The site on RraB, a ribonuclease E inhibitor from Antarcticibacterium, poses a mixed chemical problem. A greasy helix lies beside strands and loops bearing aromatic rings, acidic side chains and exposed backbone, so a binder must cover hydrocarbon without leaving polar groups unpartnered. The binder here is a nanobody, numbered sequentially along its chain rather than by an antibody convention. All structures and binding outcomes below are predictions, with no affinity measurements behind them.

Target sequence: MKYLNRIVISLFKSLGGNMMEKHPITHWFYFQEKKDLLKFEVHMNQIGFSTMGKDLERKSANDKFLLIVGRVEKLNEDSINFDTEDFIEIAAEYRGEYDGWETQIDN

Starting nanobody: QVQLQESGGGLVQPGGSLRLSCAASGSISDIDIVGWYRQAPGKQREPVAISYGRRAVLYAEPVKGRFTISRDNAQNKVYLQMNSLKPEDTAVYYCWLLDVDEEEDSWGQGTQVTVSS

Backbone model:
């Protein structure tokens, strides 16, 4: 995760991304069981993330349930490295899998 | 190491369109980062468009709203749709792929795009 995080942040800067402004950042999670996804969603909402999308019909890749959560924040390498490591552990506690993060710059 | 080959460059009038294609010799993984760079005469090579993750795309400011990157991992292809072309877009365009697992990148040999004013 740290190598990928550093590279994406470097590309964001190289393309003119503003590191001093907040950007929407989304985090992607997969679950085998709908009940686990719903419990995890409640937890993530409680700690400040909004649900940006979910697939409760297994239409996503890998025939799994999908949850996307996000918030608007500054893109900071230390913060994203901490979050990505933390989200791997939290997802596993709910028998889920963290699949990474994405951001969009205003193009 | 993946080999990349661009095609679709050429000469076009201002306001015209071109579609660049990039063929990869091996599989493009879902986690790999792909993109297009360009180098104009007398300038350094610069990133133009990047695709990463599932839906994320990043564009350089001069091409926003005019260029669209896309990828087809099943066919091992990357595309750049270039619309509303300007003389300032004249450059050699390079396909780029970062193999995230191997921490290695690959470059195509480039394709010339010339927009005559």
């Amino acid at each position: 995760m740290k190598y990928l995080n550093r590279i994406v942040i470097s590309l964001f800067k190289s393309l003119g991304g503003n590191m001093m402004e907040k950007h929407p950042i989304t985090h992607w999670f997969y679950f085998q069981e709908k009940k686990d996804l719903l419990k995890f969603e409640v937890h993530m909402n409680q700690i400040g993330f909004s649900t940006m999308g979910k697939d409760l019909e297994r239409k996503s890749a890998n025939d799994k349930f999908l949850l996307i959560v996000g918030r608007v924040e500054k893109l900071n390498e230390d913060s994203i490295n901490f979050d990505t490591e933390d989200f791997i552990e939290i997802a596993a506690e709910y028998r889920g899998e963290y699949d990474g993060w994405e951001t969009q710059i205003d193009n | 190491q993946v080999q990349l080959q661009e095609s679709g460059g050429g000469l076009v009038q201002p306001g015209g369109s071109l579609r660049l294609s990039c063929a990869a010799s091996g599989s493009i993984s879902d986690i790999d980062i792909v993109g297009w760079y360009r180098q104009a005469p007398g300038k350094q090579r610069e990133p133009v468009a990047i695709s990463y993750g599932r839906r994320a795309v990043l564009y350089a400011e001069p091409v926003k709203g005019r260029f669209t990157i896309s990828r087809d991992n099943a066919q091992n292809k990357v595309y750049l749709q270039m619309n509303s072309l300007k003389p300032e877009d004249t450059a050699v365009y390079y396909c780029w792929l970062l193999d995230v697992d191997e921490e290695e990148d690959s470059w195509g040999q480039g394709t010339q795009v010339t927009v005559s004013s």

Each mutant is made from the running best, initially this starting nanobody, and compared with it. Mutations always refer to the binder.

Y59N/E103D is predicted to bind worse. In CDR2, Y59 only grazes target L15 and I105, while E103 in CDR3 rests against target Y3. The mutant has no reliable pose, so neither shortened side chain can be singled out.

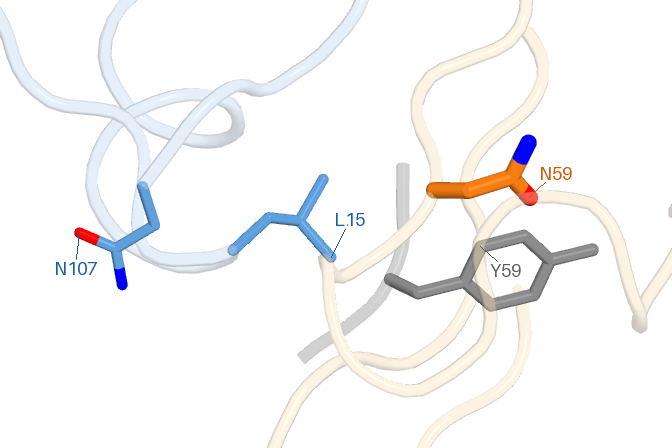
Y59N near target L15 and N107, with the old side chain gray, the new one orange and target residues blue. These views use one predicted model apiece and draw its polar contacts as dashes; the description keeps to bonds found in a majority of the models.

R54L is predicted to be harmful. In CDR2, R54 lies against target W28 and Y30, hydrogen-bonds to Y30 and forms a salt bridge with D99. Leucine's placement is uncertain, but it can supply neither charge nor side-chain hydrogen bonds, a likely reason for the loss.

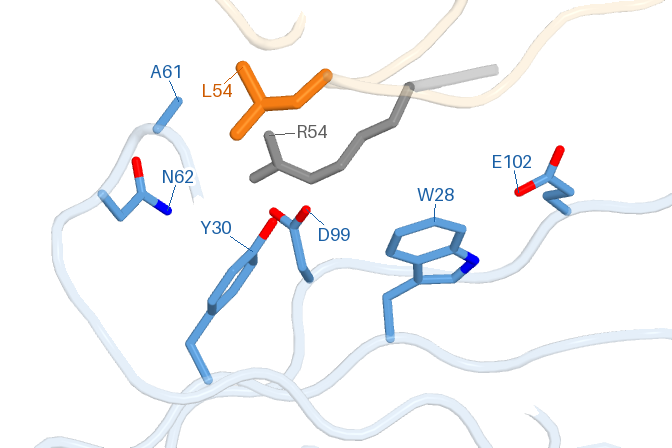
R54L with target W28, Y30, D99 and E102.

I50L/Y59W is also predicted to bind worse. I50 in CDR2 covers L11 and L15 on the target helix. Leucine moves its branch point, and tryptophan enlarges the peripheral residue 59. Either could disturb the fit, and no dependable pose emerges to distinguish them.

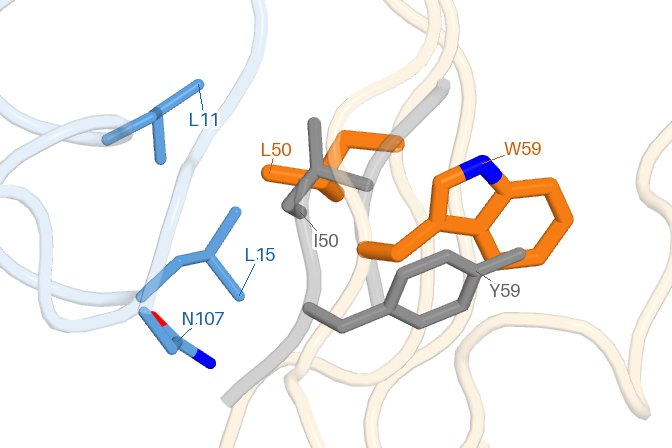
I50L/Y59W with target L11, L15 and N107.

I50T/V100R is predicted to bind far worse, with no convincing pose. Like I50, V100 in CDR3 sits on a helix leucine, target L4. Bringing a hydroxyl and a charge to this greasy surface is plausibly costly, though their shares are unknown.

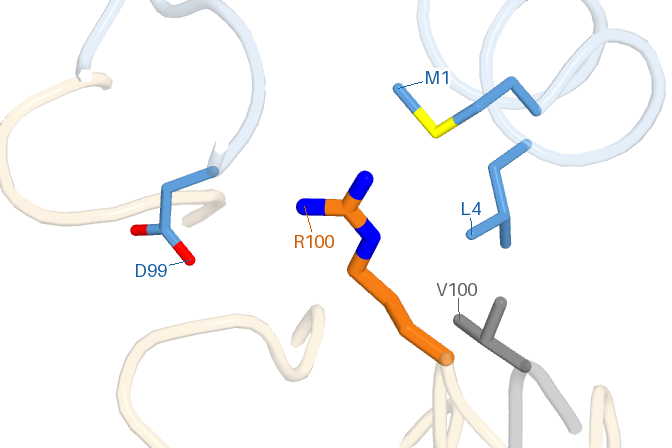
V100R with target M1, L4 and D99.

R55G is predicted to be harmless, leaving binding about the same. R55 in CDR2 leans on target W28 and makes a backbone hydrogen bond to target E102, which glycine merely brushes. This arginine seems dispensable here, and the starting design remains the running best.

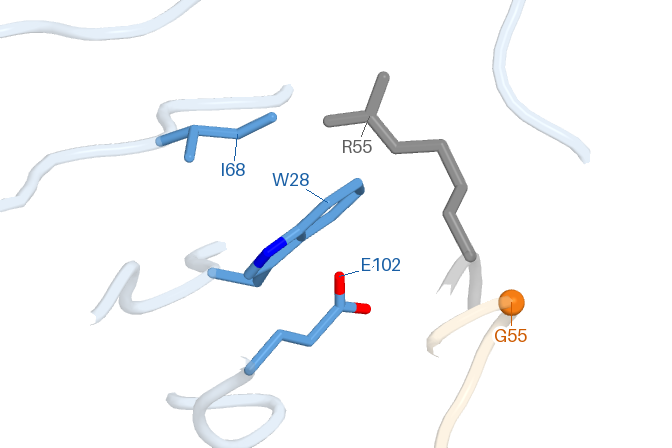
R55G with target W28, I68 and E102.

R54S/L58I is predicted to be very harmful. Serine removes the charge facing target D99, while isoleucine reshapes a CDR2 residue nestled against target F12, L15 and I105. The pose is unresolved. Losing R54 fits the earlier result, but L58I may contribute too.

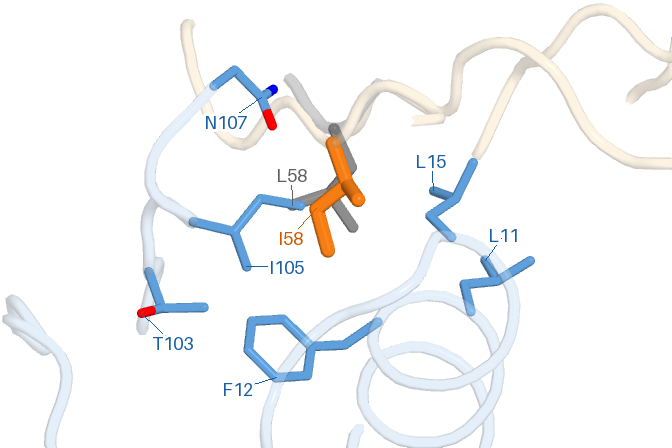
L58I, superimposed on the running best's pose, with target F12, L15 and I105.

L98V is predicted to bind better and becomes the running best. In CDR3, leucine presses on target I7, whereas valine only skims target Y3. The contacts do not explain the gain, although a smaller side chain might let the loop settle more easily.

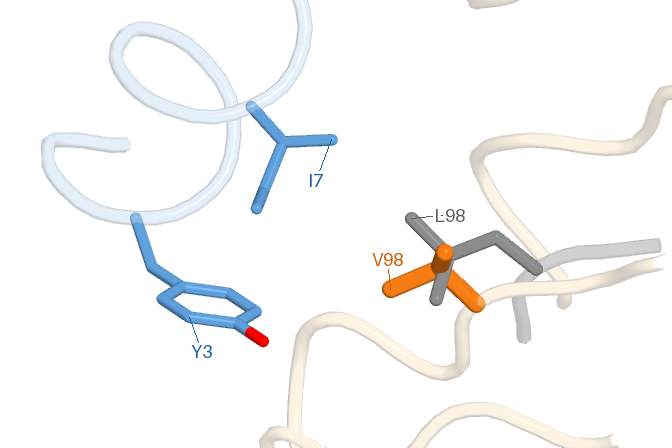
L98V with target Y3 and I7.

R54Y/E103F is predicted to bind much worse and yields no trustworthy pose. Aromatic rings replace the arginine paired with target D99 and Y30 and the glutamate beside target Y3. Tyrosine can hydrogen-bond but cannot form a salt bridge, again suggesting that charge matters at 54, though phenylalanine's effect is inseparable.

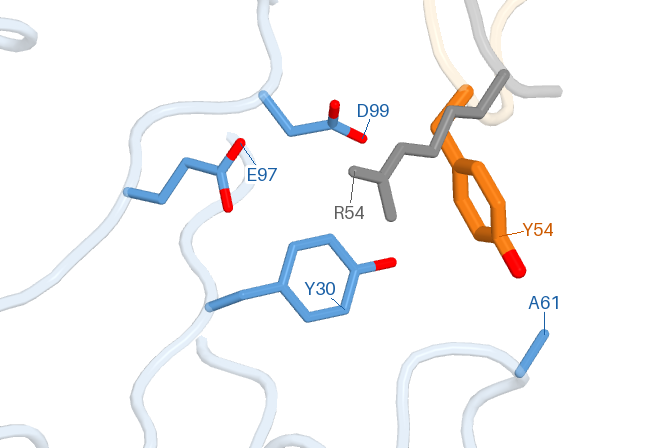
R54Y with target Y30, E97 and D99.

I31D/G53L is predicted to be helpful, and both mutations join the running best. Neither original residue touches the target consistently. Now L53 in CDR2 reaches target M1, L4 and G100, while D31 in CDR1 lightly meets L4. Binder R55 gains a hydrogen bond to target Y30 as R54 stops packing against it. Filling empty space with leucine is an appealing explanation, but the pair is only tested together.

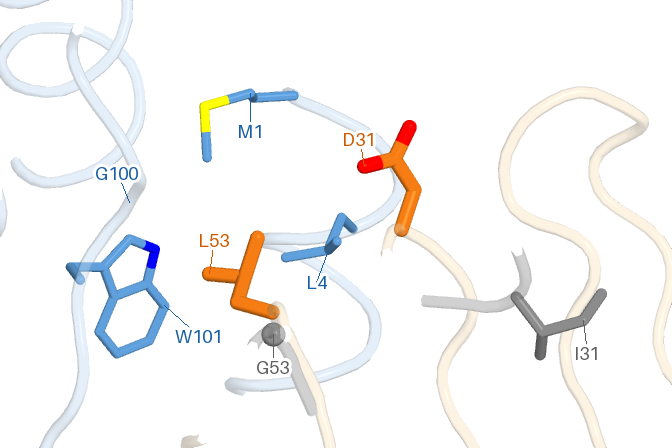
I31D/G53L with target M1, L4, G100 and W101.

V57A/L58G is predicted to bind worse. V57 in CDR2 hardly touches target T103, and alanine is similarly marginal near Q104 and D106. Glycine gives up L58's packing against target F12, L15 and I105. The binder shifts, gaining contacts at target I105 and D106 but pulling I33 off target I7 and L53 off M1 and L4. Lost hydrophobic bulk is a plausible cause.

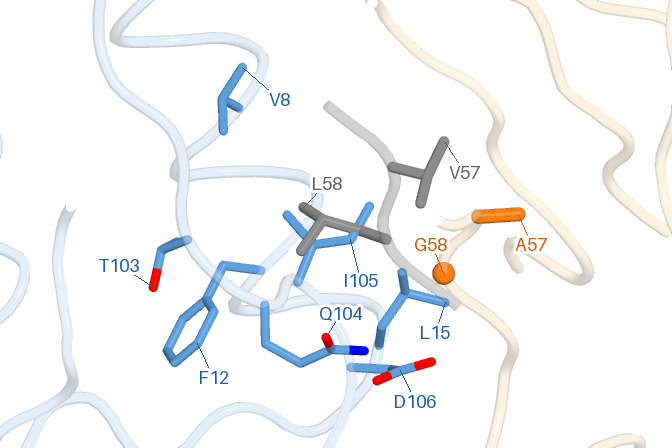
V57A/L58G with target F12, L15, T103, I105 and D106.

I50Y/V100L is predicted to be harmful. Tyrosine extends the contact at 50 from target L11 to L15, and leucine adds target Y3 to L4. However, framework P47 leaves target S14 and L53 leaves target M1. Larger side chains may gain local contact while displacing other parts of the binder.

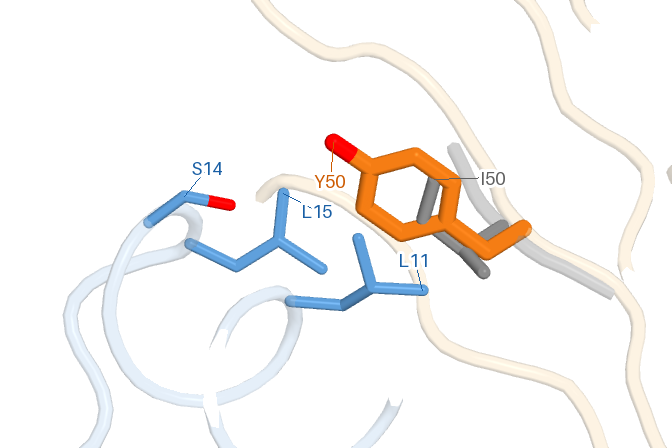
I50Y with target L11, S14 and L15.

W96L/E103L is predicted to bind far worse. W96 in CDR3 lays its broad ring against target L11, and E103 flanks target Y3. Lost ring surface or lost charge could be responsible, and the mutant's pose is too uncertain to tell.

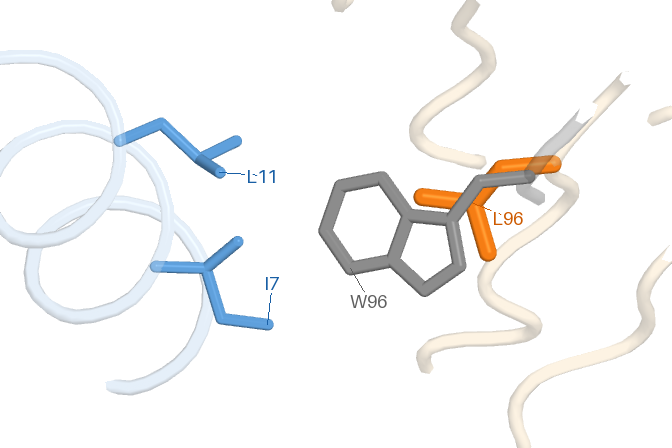
W96L with target I7 and L11.

Y52L/R55G is predicted to bind worse. Y52 in CDR2 packs against target V8, which leucine scarcely reaches. Glycine abandons R55's contacts with target W28, Y30 and D99. As the binder shifts, R54 takes over W28 and hydrogen-bonds to the target backbone, but I33 and L53 lose helix contacts. The earlier tolerance of R55G points toward Y52L, although R55 has since acquired a salt bridge and may now matter more.

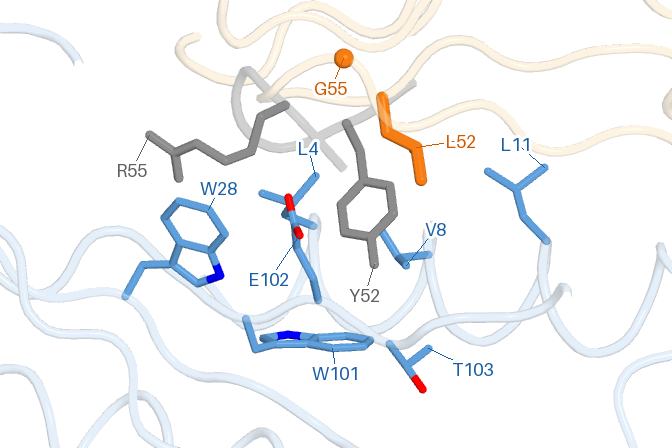
Y52L/R55G with target V8, L11, W28 and E102.

L58W/E103D is predicted to bind better, and both mutations enter the running best. Tryptophan keeps target L15 and I105 and trades F12 for N107, while aspartate touches target I7 as well as Y3. In the shifted pose, binder D31 settles on target M1 and L4, and I33 on L11, although P47, Y52 and L53 lose contacts. A broad ring may suit this junction of helix and loop. E103D also appeared in the unfavorable Y59N/E103D, so its own effect remains unclear.

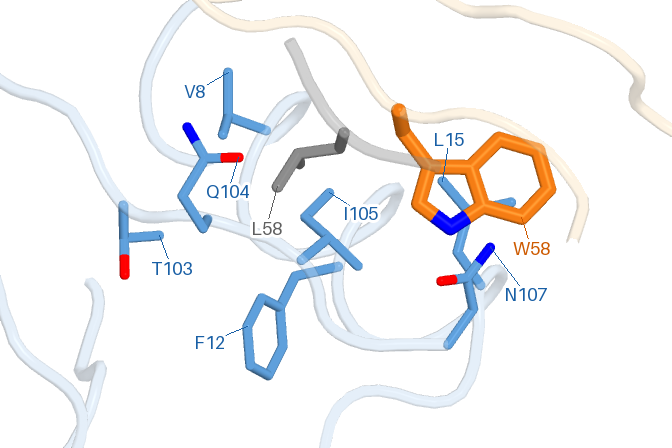
L58W with target F12, L15, I105 and N107.

V100L, now alone, is predicted to be strongly harmful. Valine at this stage packs against target L4 and I7 while its backbone hydrogen-bonds to that of target Y3. Leucine touches Y3 and L4 but loses I7 and the hydrogen bond. Binder D31 also leaves target M1 and L4, despite some new helix contacts elsewhere. Compact valine probably lets the two backbones approach, consistent with the poorer predictions for both earlier mutants that enlarged it.

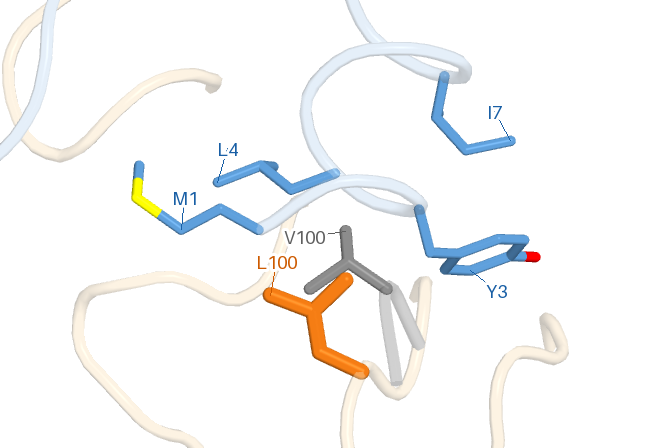
V100L with target M1, Y3, L4 and I7.

R55H/E102L is predicted to bind worse. Histidine retains target W28 and touches target E102, but loses arginine's salt bridge to target D99 and hydrogen bond to its backbone. The binder's own residue 102, in CDR3, only grazes target Y3 before and after. The lost pairing is the more visible explanation, though neither mutation is isolated.

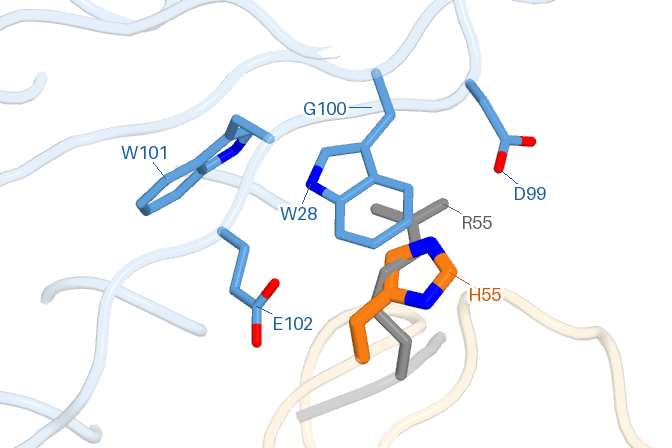
R55H with target W28, D99, W101 and E102.

The best design overall carries I31D/G53L/L58W/L98V/E103D. It is predicted to bind far better than the start, with a confidently modelled interface.

Final nanobody: QVQLQESGGGLVQPGGSLRLSCAASGSISDDDIVGWYRQAPGKQREPVAISYLRRAVWYAEPVKGRFTISRDNAQNKVYLQMNSLKPEDTAVYYCWLVDVDEDEDSWGQGTQVTVSS

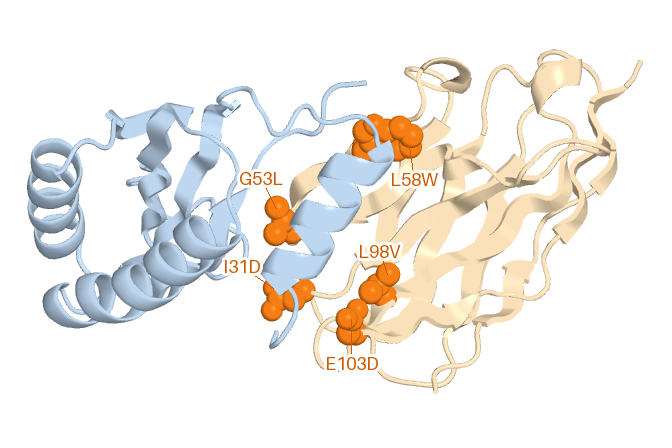
The final complex, with the target pale blue, the binder pale orange and side chains that differ from the start as orange spheres.

For this target, the predictions favor close-fitting hydrophobic cover along the helix: binder I33 and I50 over target I7, L11 and L15, L53 against L4 and V8, and compact valines at 98 and 100, the latter allowing a backbone hydrogen bond to target Y3. Aromatic Y52 and W58 bridge the helix and the loop around target I105, with Y52 also hydrogen-bonding to that loop's backbone. Target D99 calls for positive charge, most clearly from R54 and, in the final pose, from R55 too. Binder D31, D101 and D103 line the target's N-terminal end, where D101 hydrogen-bonds to the backbone of M1 and K2.

The clearest things to avoid are replacing R54 with an uncharged residue and enlarging V100. On the weaker evidence of paired mutations, the predictions also favor keeping I50 and Y59 and not shrinking Y52, W96 or residue 58.